A tyrosine on a helix of SlyA, a bacterial transcriptional regulator, is the landmark of the site explored here, with an aspartate one turn along and a loop nearby. The binder is a nanobody of 114 residues. All the complexes described are computer models, and every binding outcome is a prediction drawn from them rather than a measurement.

The target sequence is: MGQVFKWLSILGRLSNVYADQQFKELNINSSHHVFIIHICINPGITQDKLKTLIYVHPSNITRALDYLEKEEYLTRETFVNDKRTSRLYPTEKAYKAFDTINKVMSDWETMITEDMTEEQAAEFLTLLKQAGNKGTEYFFGR

The starting nanobody is: QVQLVESGGGLVQAGGSLRLSCAASGSIGIIYAMGWYRQAPGKQRELVAAINDDGDINYADSVKGRFTLSRDNAKNTVYLQMNSLKPEDTAVYYCNVVSDRSYWGQGTQVTVSS

Computed backbone of the complex, before any changes:
Amino acid sequence: MGQVFKWLSILGRLSNVYADQQFKELNINSSHHVFIIHICINPGITQDKLKTLIYVHPSNITRALDYLEKEEYLTRETFVNDKRTSRLYPTEKAYKAFDTINKVMSDWETMITEDMTEEQAAEFLTLLKQAGNKGTEYFFGR
Amino acid sequence: QVQLVESGGGLVQAGGSLRLSCAASGSIGIIYAMGWYRQAPGKQRELVAAINDDGDINYADSVKGRFTLSRDNAKNTVYLQMNSLKPEDTAVYYCNVVSDRSYWGQGTQVTVSS
């Protein structure tokens, strides 16, 4: 039987290659798009809250947010009473990128499930979510 | 297809109130956020208030305490109660719904006269 670890690693690498190619015109890559998604669905999210939603090393979060701000995908608002906390707001550029990012991710899903029936693709997603939730529990708690 | 129906704009004297509503209809998947942005002439569009699917609401500092955002999940409708209106609140107000993509209303004019 195929090894789950092997095939997840292959699929992960290929999805990054696909994302890097598809996001080139946005001047972002596979290390950026998840931030745009989360900021668009949670306008005004704090950087601390964002850490709980994105499963990457904290130093990568700061670097990615600085880049995305420089590229005008987000703005920051620092409150006078809490200088340690900034809120992140999507720009119009971010909302346009959000649409493109979701299309690219959807197209990728369609391509890798092309030889599956609709029922098989739905079960595949369900099982991936179950395994992903277990991985999240292991690394980030409960 | 998602359609947004905005209502409630108009002309009001300073200190007055308006209530905006925005109803989302059509083939709507999961709604992650709903809210309002505004754009005054010659300025960038800015967030006024947004609510996410967890129920967290974020307000622009300039409207905190005066505006109240609420949502009716059964109707996929968001409301913006705008009290103590100021001439600086004069703008086109746009409904925003974030789902499989970002959706924007056509905008409704709010004019606050002094």

Residues are numbered sequentially along each chain, not by an antibody scheme. The landmark, target Tyr95, lies against the nanobody's framework residues Tyr37 and Trp104. Of the binder's three variable loops, CDR3 follows the same helix past target Phe98, Asp99 and Asn102, CDR1 meets target Ile41, and CDR2 reaches the loop from Asn42 to Gly44. Each variant is built on the best design so far, called the reference, and compared with it. At first, that is the starting nanobody.

The aspartate 100 to arginine variant is predicted to keep about the affinity of the reference. In CDR3, Asp100 hydrogen bonds through its backbone to target Asn102, whereas Arg100 forms a salt bridge with target Asp99 in a different binding pose. One interaction seems to be traded for another, and the mutation is not kept.

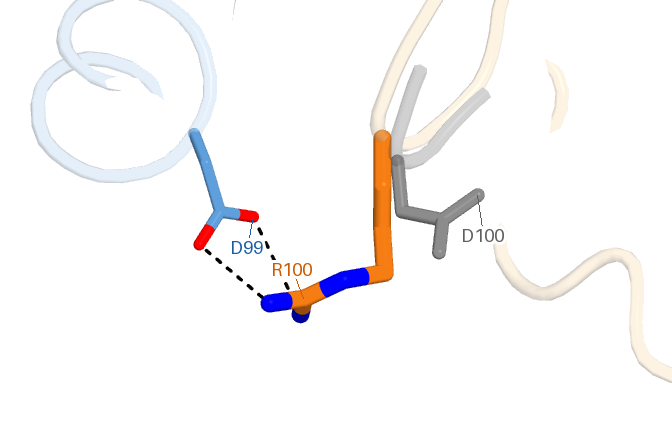
Aspartate 100 to arginine, with the old binder laid onto the new pose, the old side chain in gray, the new in orange and target Asp99 in blue. The close-ups each come from a single predicted structure, whose polar contacts are dashed; the discussion ignores those that don't recur across predictions.

Consider asparagine 96 to glycine. Relative to the reference, predicted affinity is greatly lowered. Asn96 in CDR3 only grazes target Tyr95, yet without it the nanobody cannot be placed reliably on the target. So light a contact hardly explains the loss; glycine may loosen the base of the loop.

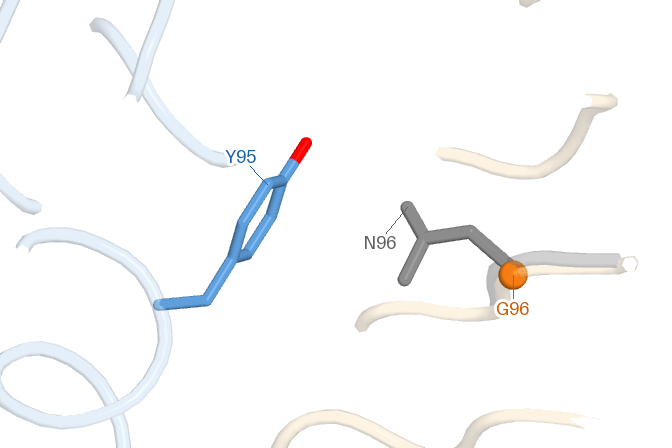
Asparagine 96 to glycine near target Tyr95, with the variant laid onto the earlier design's pose.

After serine 102 to glycine, modelled binding deteriorates sharply. Ser102 in CDR3 rests against target Tyr95 and hydrogen bonds to its backbone, while also bonding to target Asp99 through both backbone and side chain. The glycine variant has no dependable pose. Removing the side chain entirely probably costs both packing and backbone stiffness.

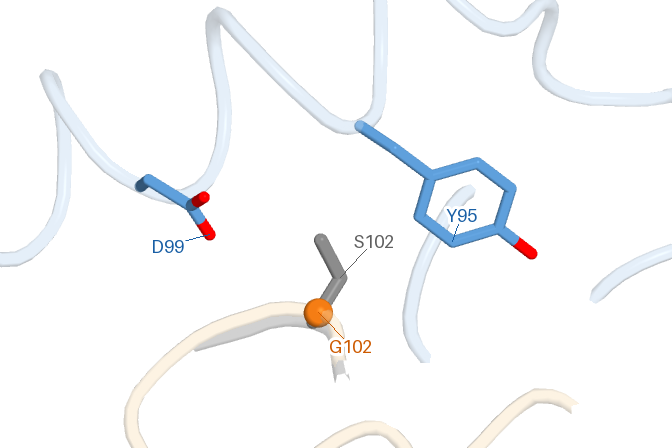
Serine 102 to glycine, with target Tyr95 and Asp99.

Should the binder carry aspartate 100 to glycine, its affinity is expected to fall steeply. The backbone hydrogen bond to target Asn102 needs no side chain in principle, but no convincing complex emerges. Since arginine is tolerated here, the trouble is more likely glycine's flexibility than the missing negative charge.

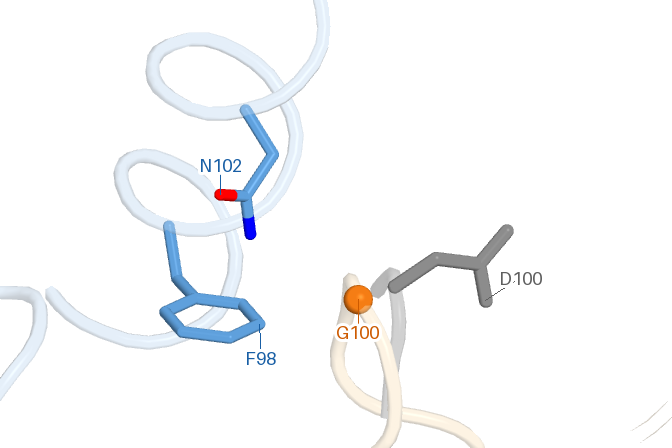
Aspartate 100 to glycine near target Phe98 and Asn102, with the variant laid onto the earlier design's pose.

The predicted effect of asparagine 52 to histidine is that binding gets neither stronger nor weaker. Asn52 in CDR2 hydrogen bonds to target Asn42, and the histidine ring leans against that residue instead. Elsewhere, binder Leu47 and Ala50 gain contact with target Pro43, and binder Asp54 forms a salt bridge with target Lys49. These additions may only offset the lost bond, and the reference stays.

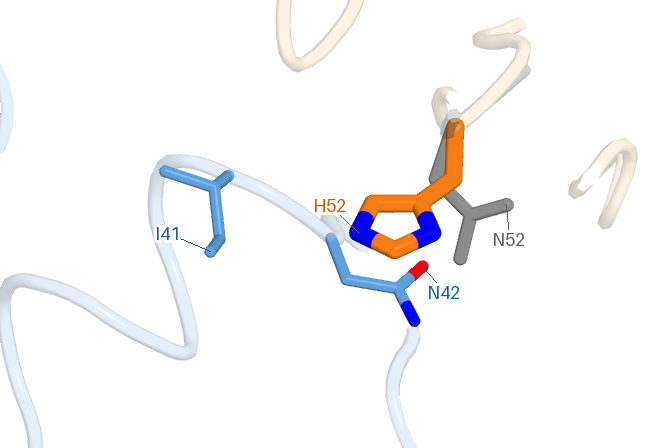
Asparagine 52 to histidine, with target Ile41 and Asn42.

The alanine 33 to tyrosine variant is predicted to lose much of its affinity. Ala33 in CDR1 sits against target Ile41, and with tyrosine there the model finds no trustworthy arrangement. A space that suits a methyl group probably cannot take an aromatic ring.

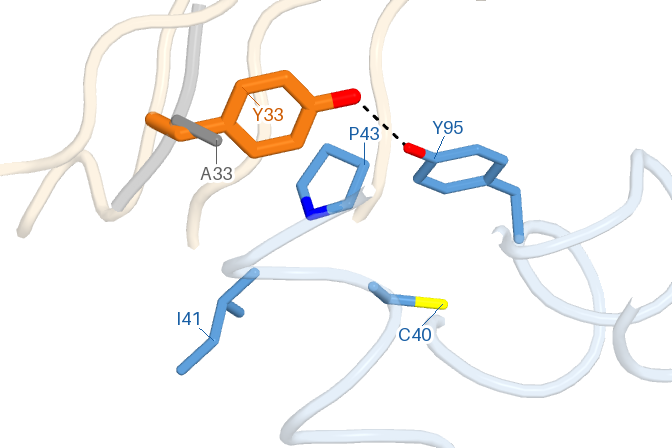
Alanine 33 to tyrosine, with target Cys40, Ile41, Pro43 and Tyr95.

Consider serine 99 to tryptophan. Computed affinity drops far below that of the reference. Ser99 in CDR3 merely brushes target Phe98 and Asn102, and the tryptophan variant cannot be positioned with any certainty. Those faint contacts say little about why, though the bulky ring may disturb the loop's shape.

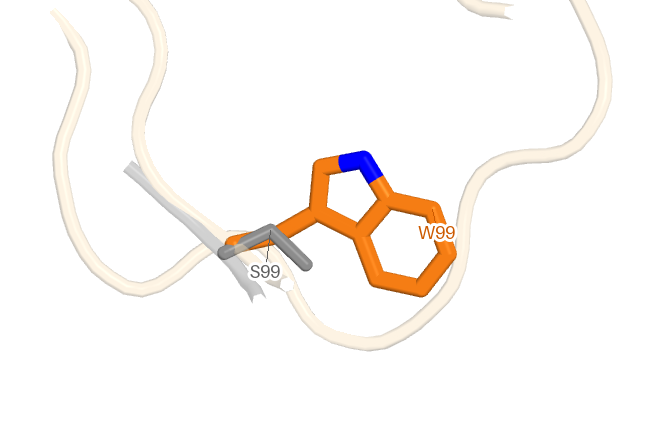
Serine 99 to tryptophan, with no target residue close enough to be drawn.

With serine 99 changed to aspartate, predicted binding deteriorates severely. The light touch on target Phe98 and Asn102 again gives way to an unreliable complex. Aspartate is far smaller than tryptophan, so bulk alone is an unlikely explanation. The loop may depend on a small, neutral residue here.

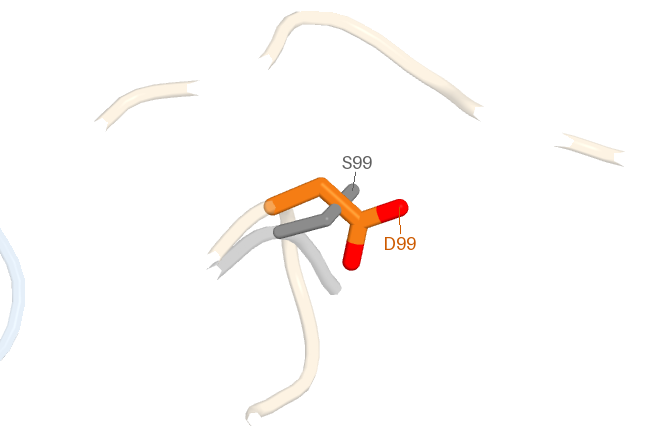
Serine 99 to aspartate, with no target residue near enough to show.

Should the binder carry arginine 101 to threonine, its affinity is expected to fall. Arg101 in CDR3 lies along target Asp99, while the shorter threonine scarcely reaches that residue or target Phe98. Binder Ala33 also loses its contact with target Ile41. A short, branched side chain seems to give too little reach toward the helix.

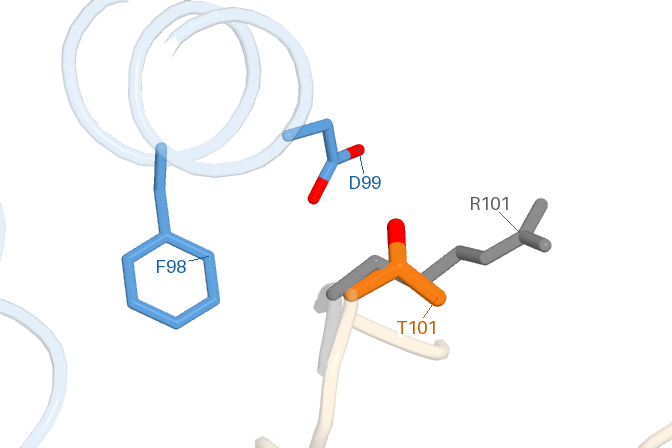
Arginine 101 to threonine, with target Phe98 and Asp99.

The expected effect of aspartate 100 to proline is that binding gets much weaker. Where the reference has a backbone hydrogen bond to target Asn102, this variant has no credible docking at all. Proline restricts the backbone and lacks an amide hydrogen. Taken with glycine and arginine, it suggests that backbone geometry matters more here than charge.

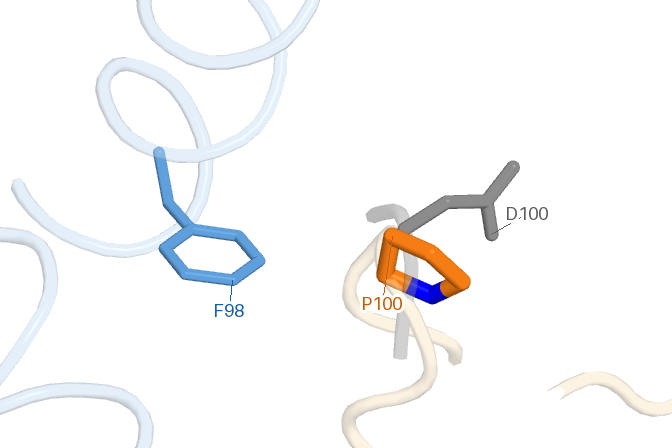
Aspartate 100 to proline, with target Phe98.

The serine 102 to aspartate variant is predicted to suffer a large loss of affinity. Serine fits closely against target Tyr95 and Asp99, but with aspartate the binding mode becomes uncertain. A larger, negatively charged side chain would plausibly crowd the tyrosine and repel the target's own aspartate.

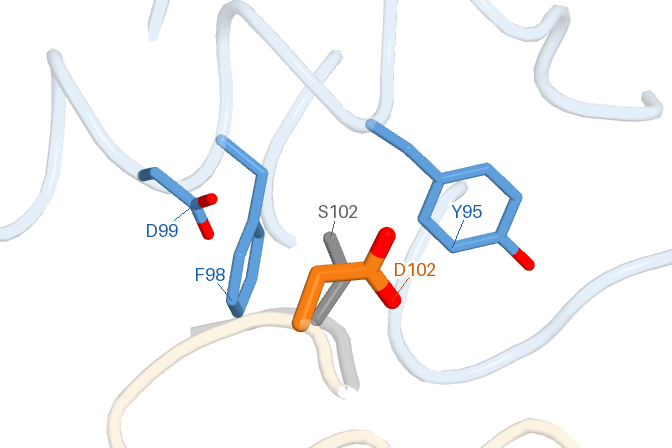
Serine 102 to aspartate, with target Tyr95, Phe98 and Asp99.

Consider arginine 101 to histidine. Relative to the reference, modelled affinity is neither raised nor lowered. Histidine preserves arginine's close contact with target Asp99 and adds a hydrogen bond to it. Set beside threonine, this suggests that reaching Asp99 matters more than carrying a full positive charge. The reference keeps its arginine.

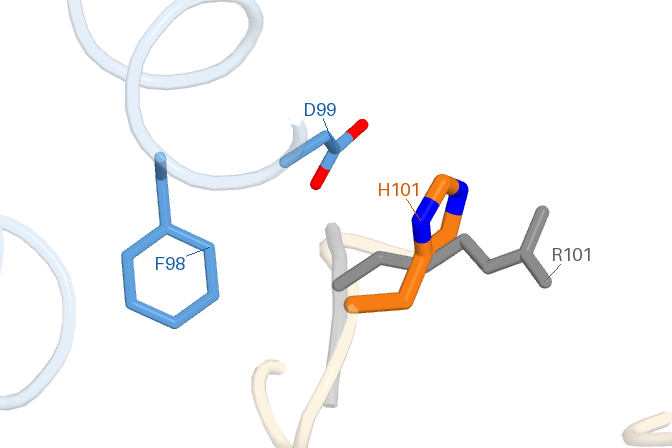
Arginine 101 to histidine, with target Phe98 and Asp99.

After asparagine 52 to aspartate, computed binding deteriorates. The hydrogen bond to target Asn42 disappears, Asp52 finds no lasting partner, and the pose shifts. Binder Val98 gains contact with target Ile41, but binder Asn58, Asp100 and Arg101 lose their contacts with target Gly44, Asn102 and Asp99, respectively. As histidine is tolerated and aspartate closely matches asparagine in shape, the negative charge is the likely cause.

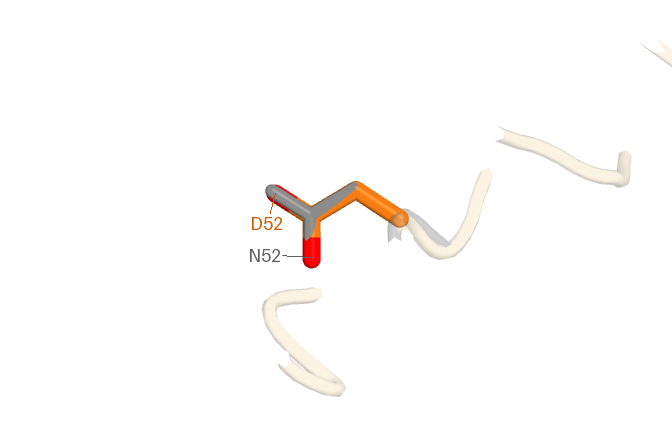
Asparagine 52 to aspartate, with the old binder laid onto the new pose and no target residue close enough to be drawn.

Should the binder carry tyrosine 59 to phenylalanine, its affinity is predicted to hold roughly steady. Tyr59 in CDR2 just skims target Tyr89, and phenylalanine makes no consistent contact with the target. The hydroxyl group appears to contribute little, and the reference is unchanged.

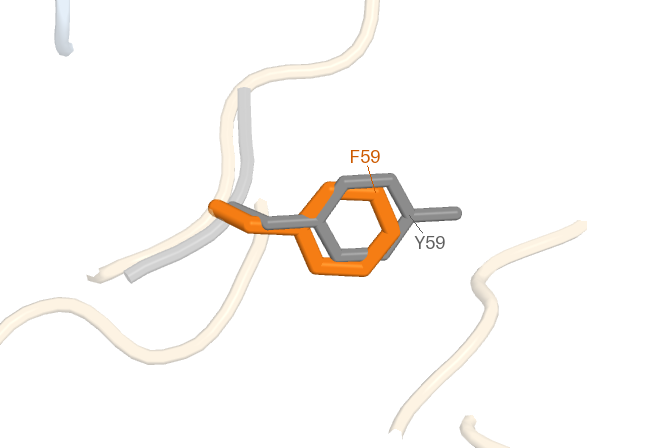
Tyrosine 59 to phenylalanine, with no target residue near enough to show.

The modelled effect of alanine 33 to arginine is that binding gets far weaker. Alanine nestles against target Ile41, whereas the arginine variant has no well-defined place on the target. Tyrosine and arginine differ greatly in chemistry yet fare alike, which points to a shortage of room.

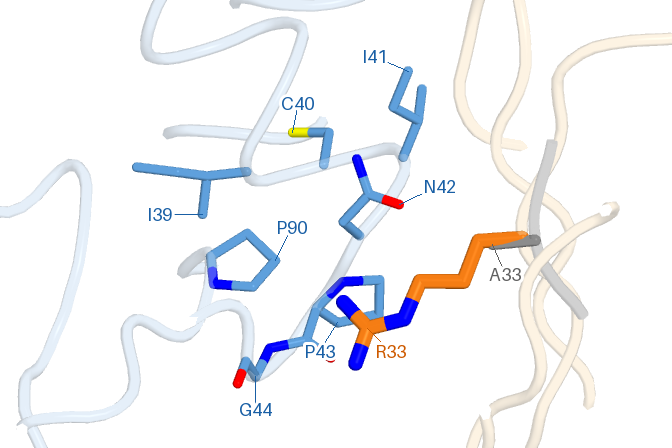
Alanine 33 to arginine, with the variant laid onto the earlier design's pose beside target Ile39 through Gly44 and Pro90.

The serine 102 to alanine variant is predicted to gain affinity for the target. Ala102 still rests on target Tyr95 and keeps the backbone hydrogen bond to target Asp99, giving up the bonds made by serine's hydroxyl. A buried polar group must shed its water, and those bonds may not repay that cost. Alanine plausibly supplies the packing that glycine lacks without aspartate's size and charge. This variant becomes the reference.

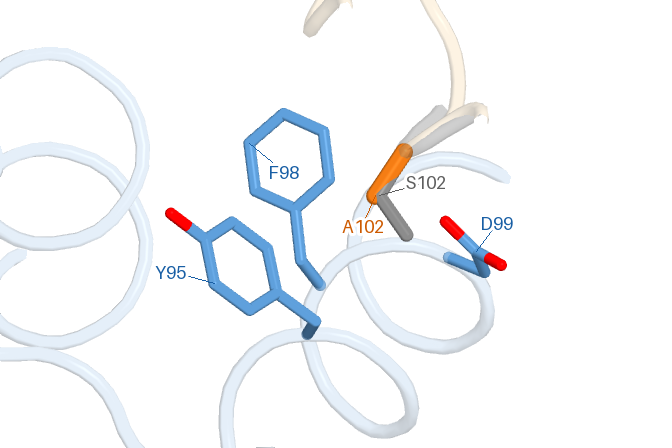
Serine 102 to alanine, with target Tyr95, Phe98 and Asp99.

Consider asparagine 58 to glycine. Relative to the reference, which now carries Ala102, predicted affinity is lowered. Asn58 in CDR2 lies against target Gly44 and hydrogen bonds to target Arg87 and the backbone of Pro43; glycine manages only a faint touch on target Tyr89. Binder Ala33 swaps target Ile41 for Pro43, binder Tyr37 gains a hydrogen bond to the backbone of target Pro90, and binder Lys64 forms a salt bridge with target Glu77. These apparently fail to compensate, and Asn58 stays.

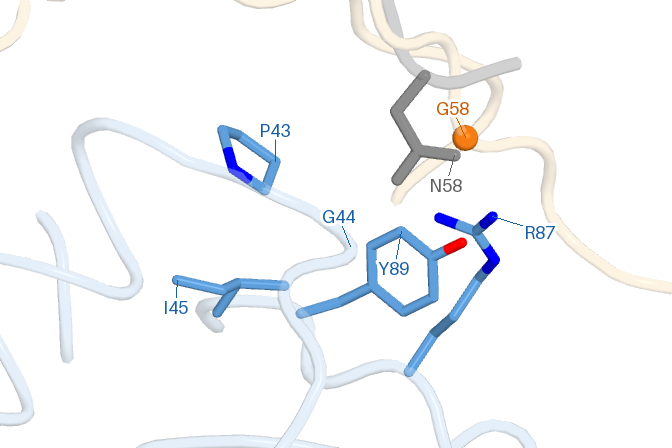
Asparagine 58 to glycine, with target Pro43, Gly44, Ile45, Arg87 and Tyr89.

After tyrosine 32 to leucine, predicted binding improves. Both side chains at this CDR1 position press against target Ile41, but the smaller, aliphatic leucine may fit it more neatly. Across the interface, binder Asn96 now settles against target Tyr95 and binder Arg101 forms a salt bridge with target Asp99, so part of the benefit may be indirect. Leu32 is carried forward alongside Ala102.

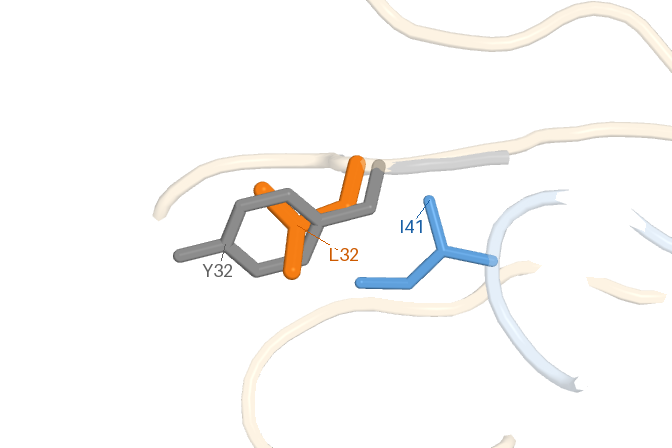
Tyrosine 32 to leucine, with target Ile41.

The best design overall combines serine 102 to alanine with tyrosine 32 to leucine. It is predicted to bind far better than the starting nanobody, though confidence in its modelled interface is only moderate.

Its sequence is: QVQLVESGGGLVQAGGSLRLSCAASGSIGIILAMGWYRQAPGKQRELVAAINDDGDINYADSVKGRFTLSRDNAKNTVYLQMNSLKPEDTAVYYCNVVSDRAYWGQGTQVTVSS

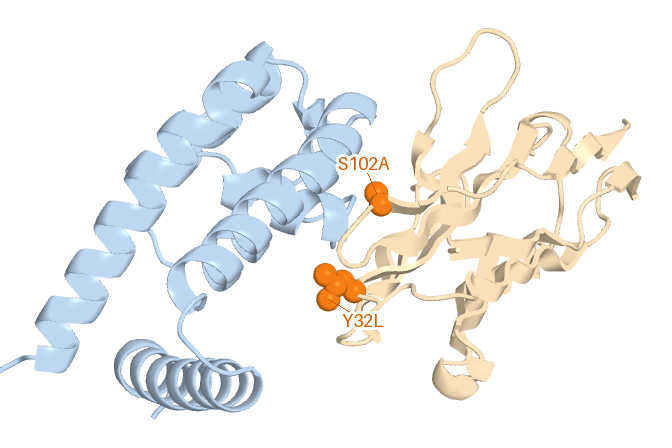
The whole final complex, with the target in pale blue, the binder in pale orange and the changed side chains, Leu32 and Ala102, as orange spheres.

The predictions favor a binder that surrounds target Tyr95, here with Tyr37, Asn96, Ala102 and Trp104, while binder Val98 covers target Phe98 and binder Leu47 meets target Pro43 and Tyr89. The roles of Val98 and the framework residues rest on modelled contacts alone, as they are never mutated. Binder position 102 does best with a small nonpolar side chain, and position 101 with one that reaches target Asp99, such as arginine or histidine.

Against target Ile41, the models prefer leucine to tyrosine at binder position 32, with a compact alanine at 33. Along the adjoining target loop, they favor the hydrogen-bonding asparagine at binder position 58, and asparagine or histidine at 52.

They argue against bulk at binder position 33, tryptophan at 99, threonine at 101, and aspartate at 52, 99 or 102. They also disfavor glycine at 58, 96, 100 or 102 and proline at 100. What they seem to reward is a CDR3 that holds its shape, together with modest nonpolar side chains fitted closely against target Tyr95 and Ile41.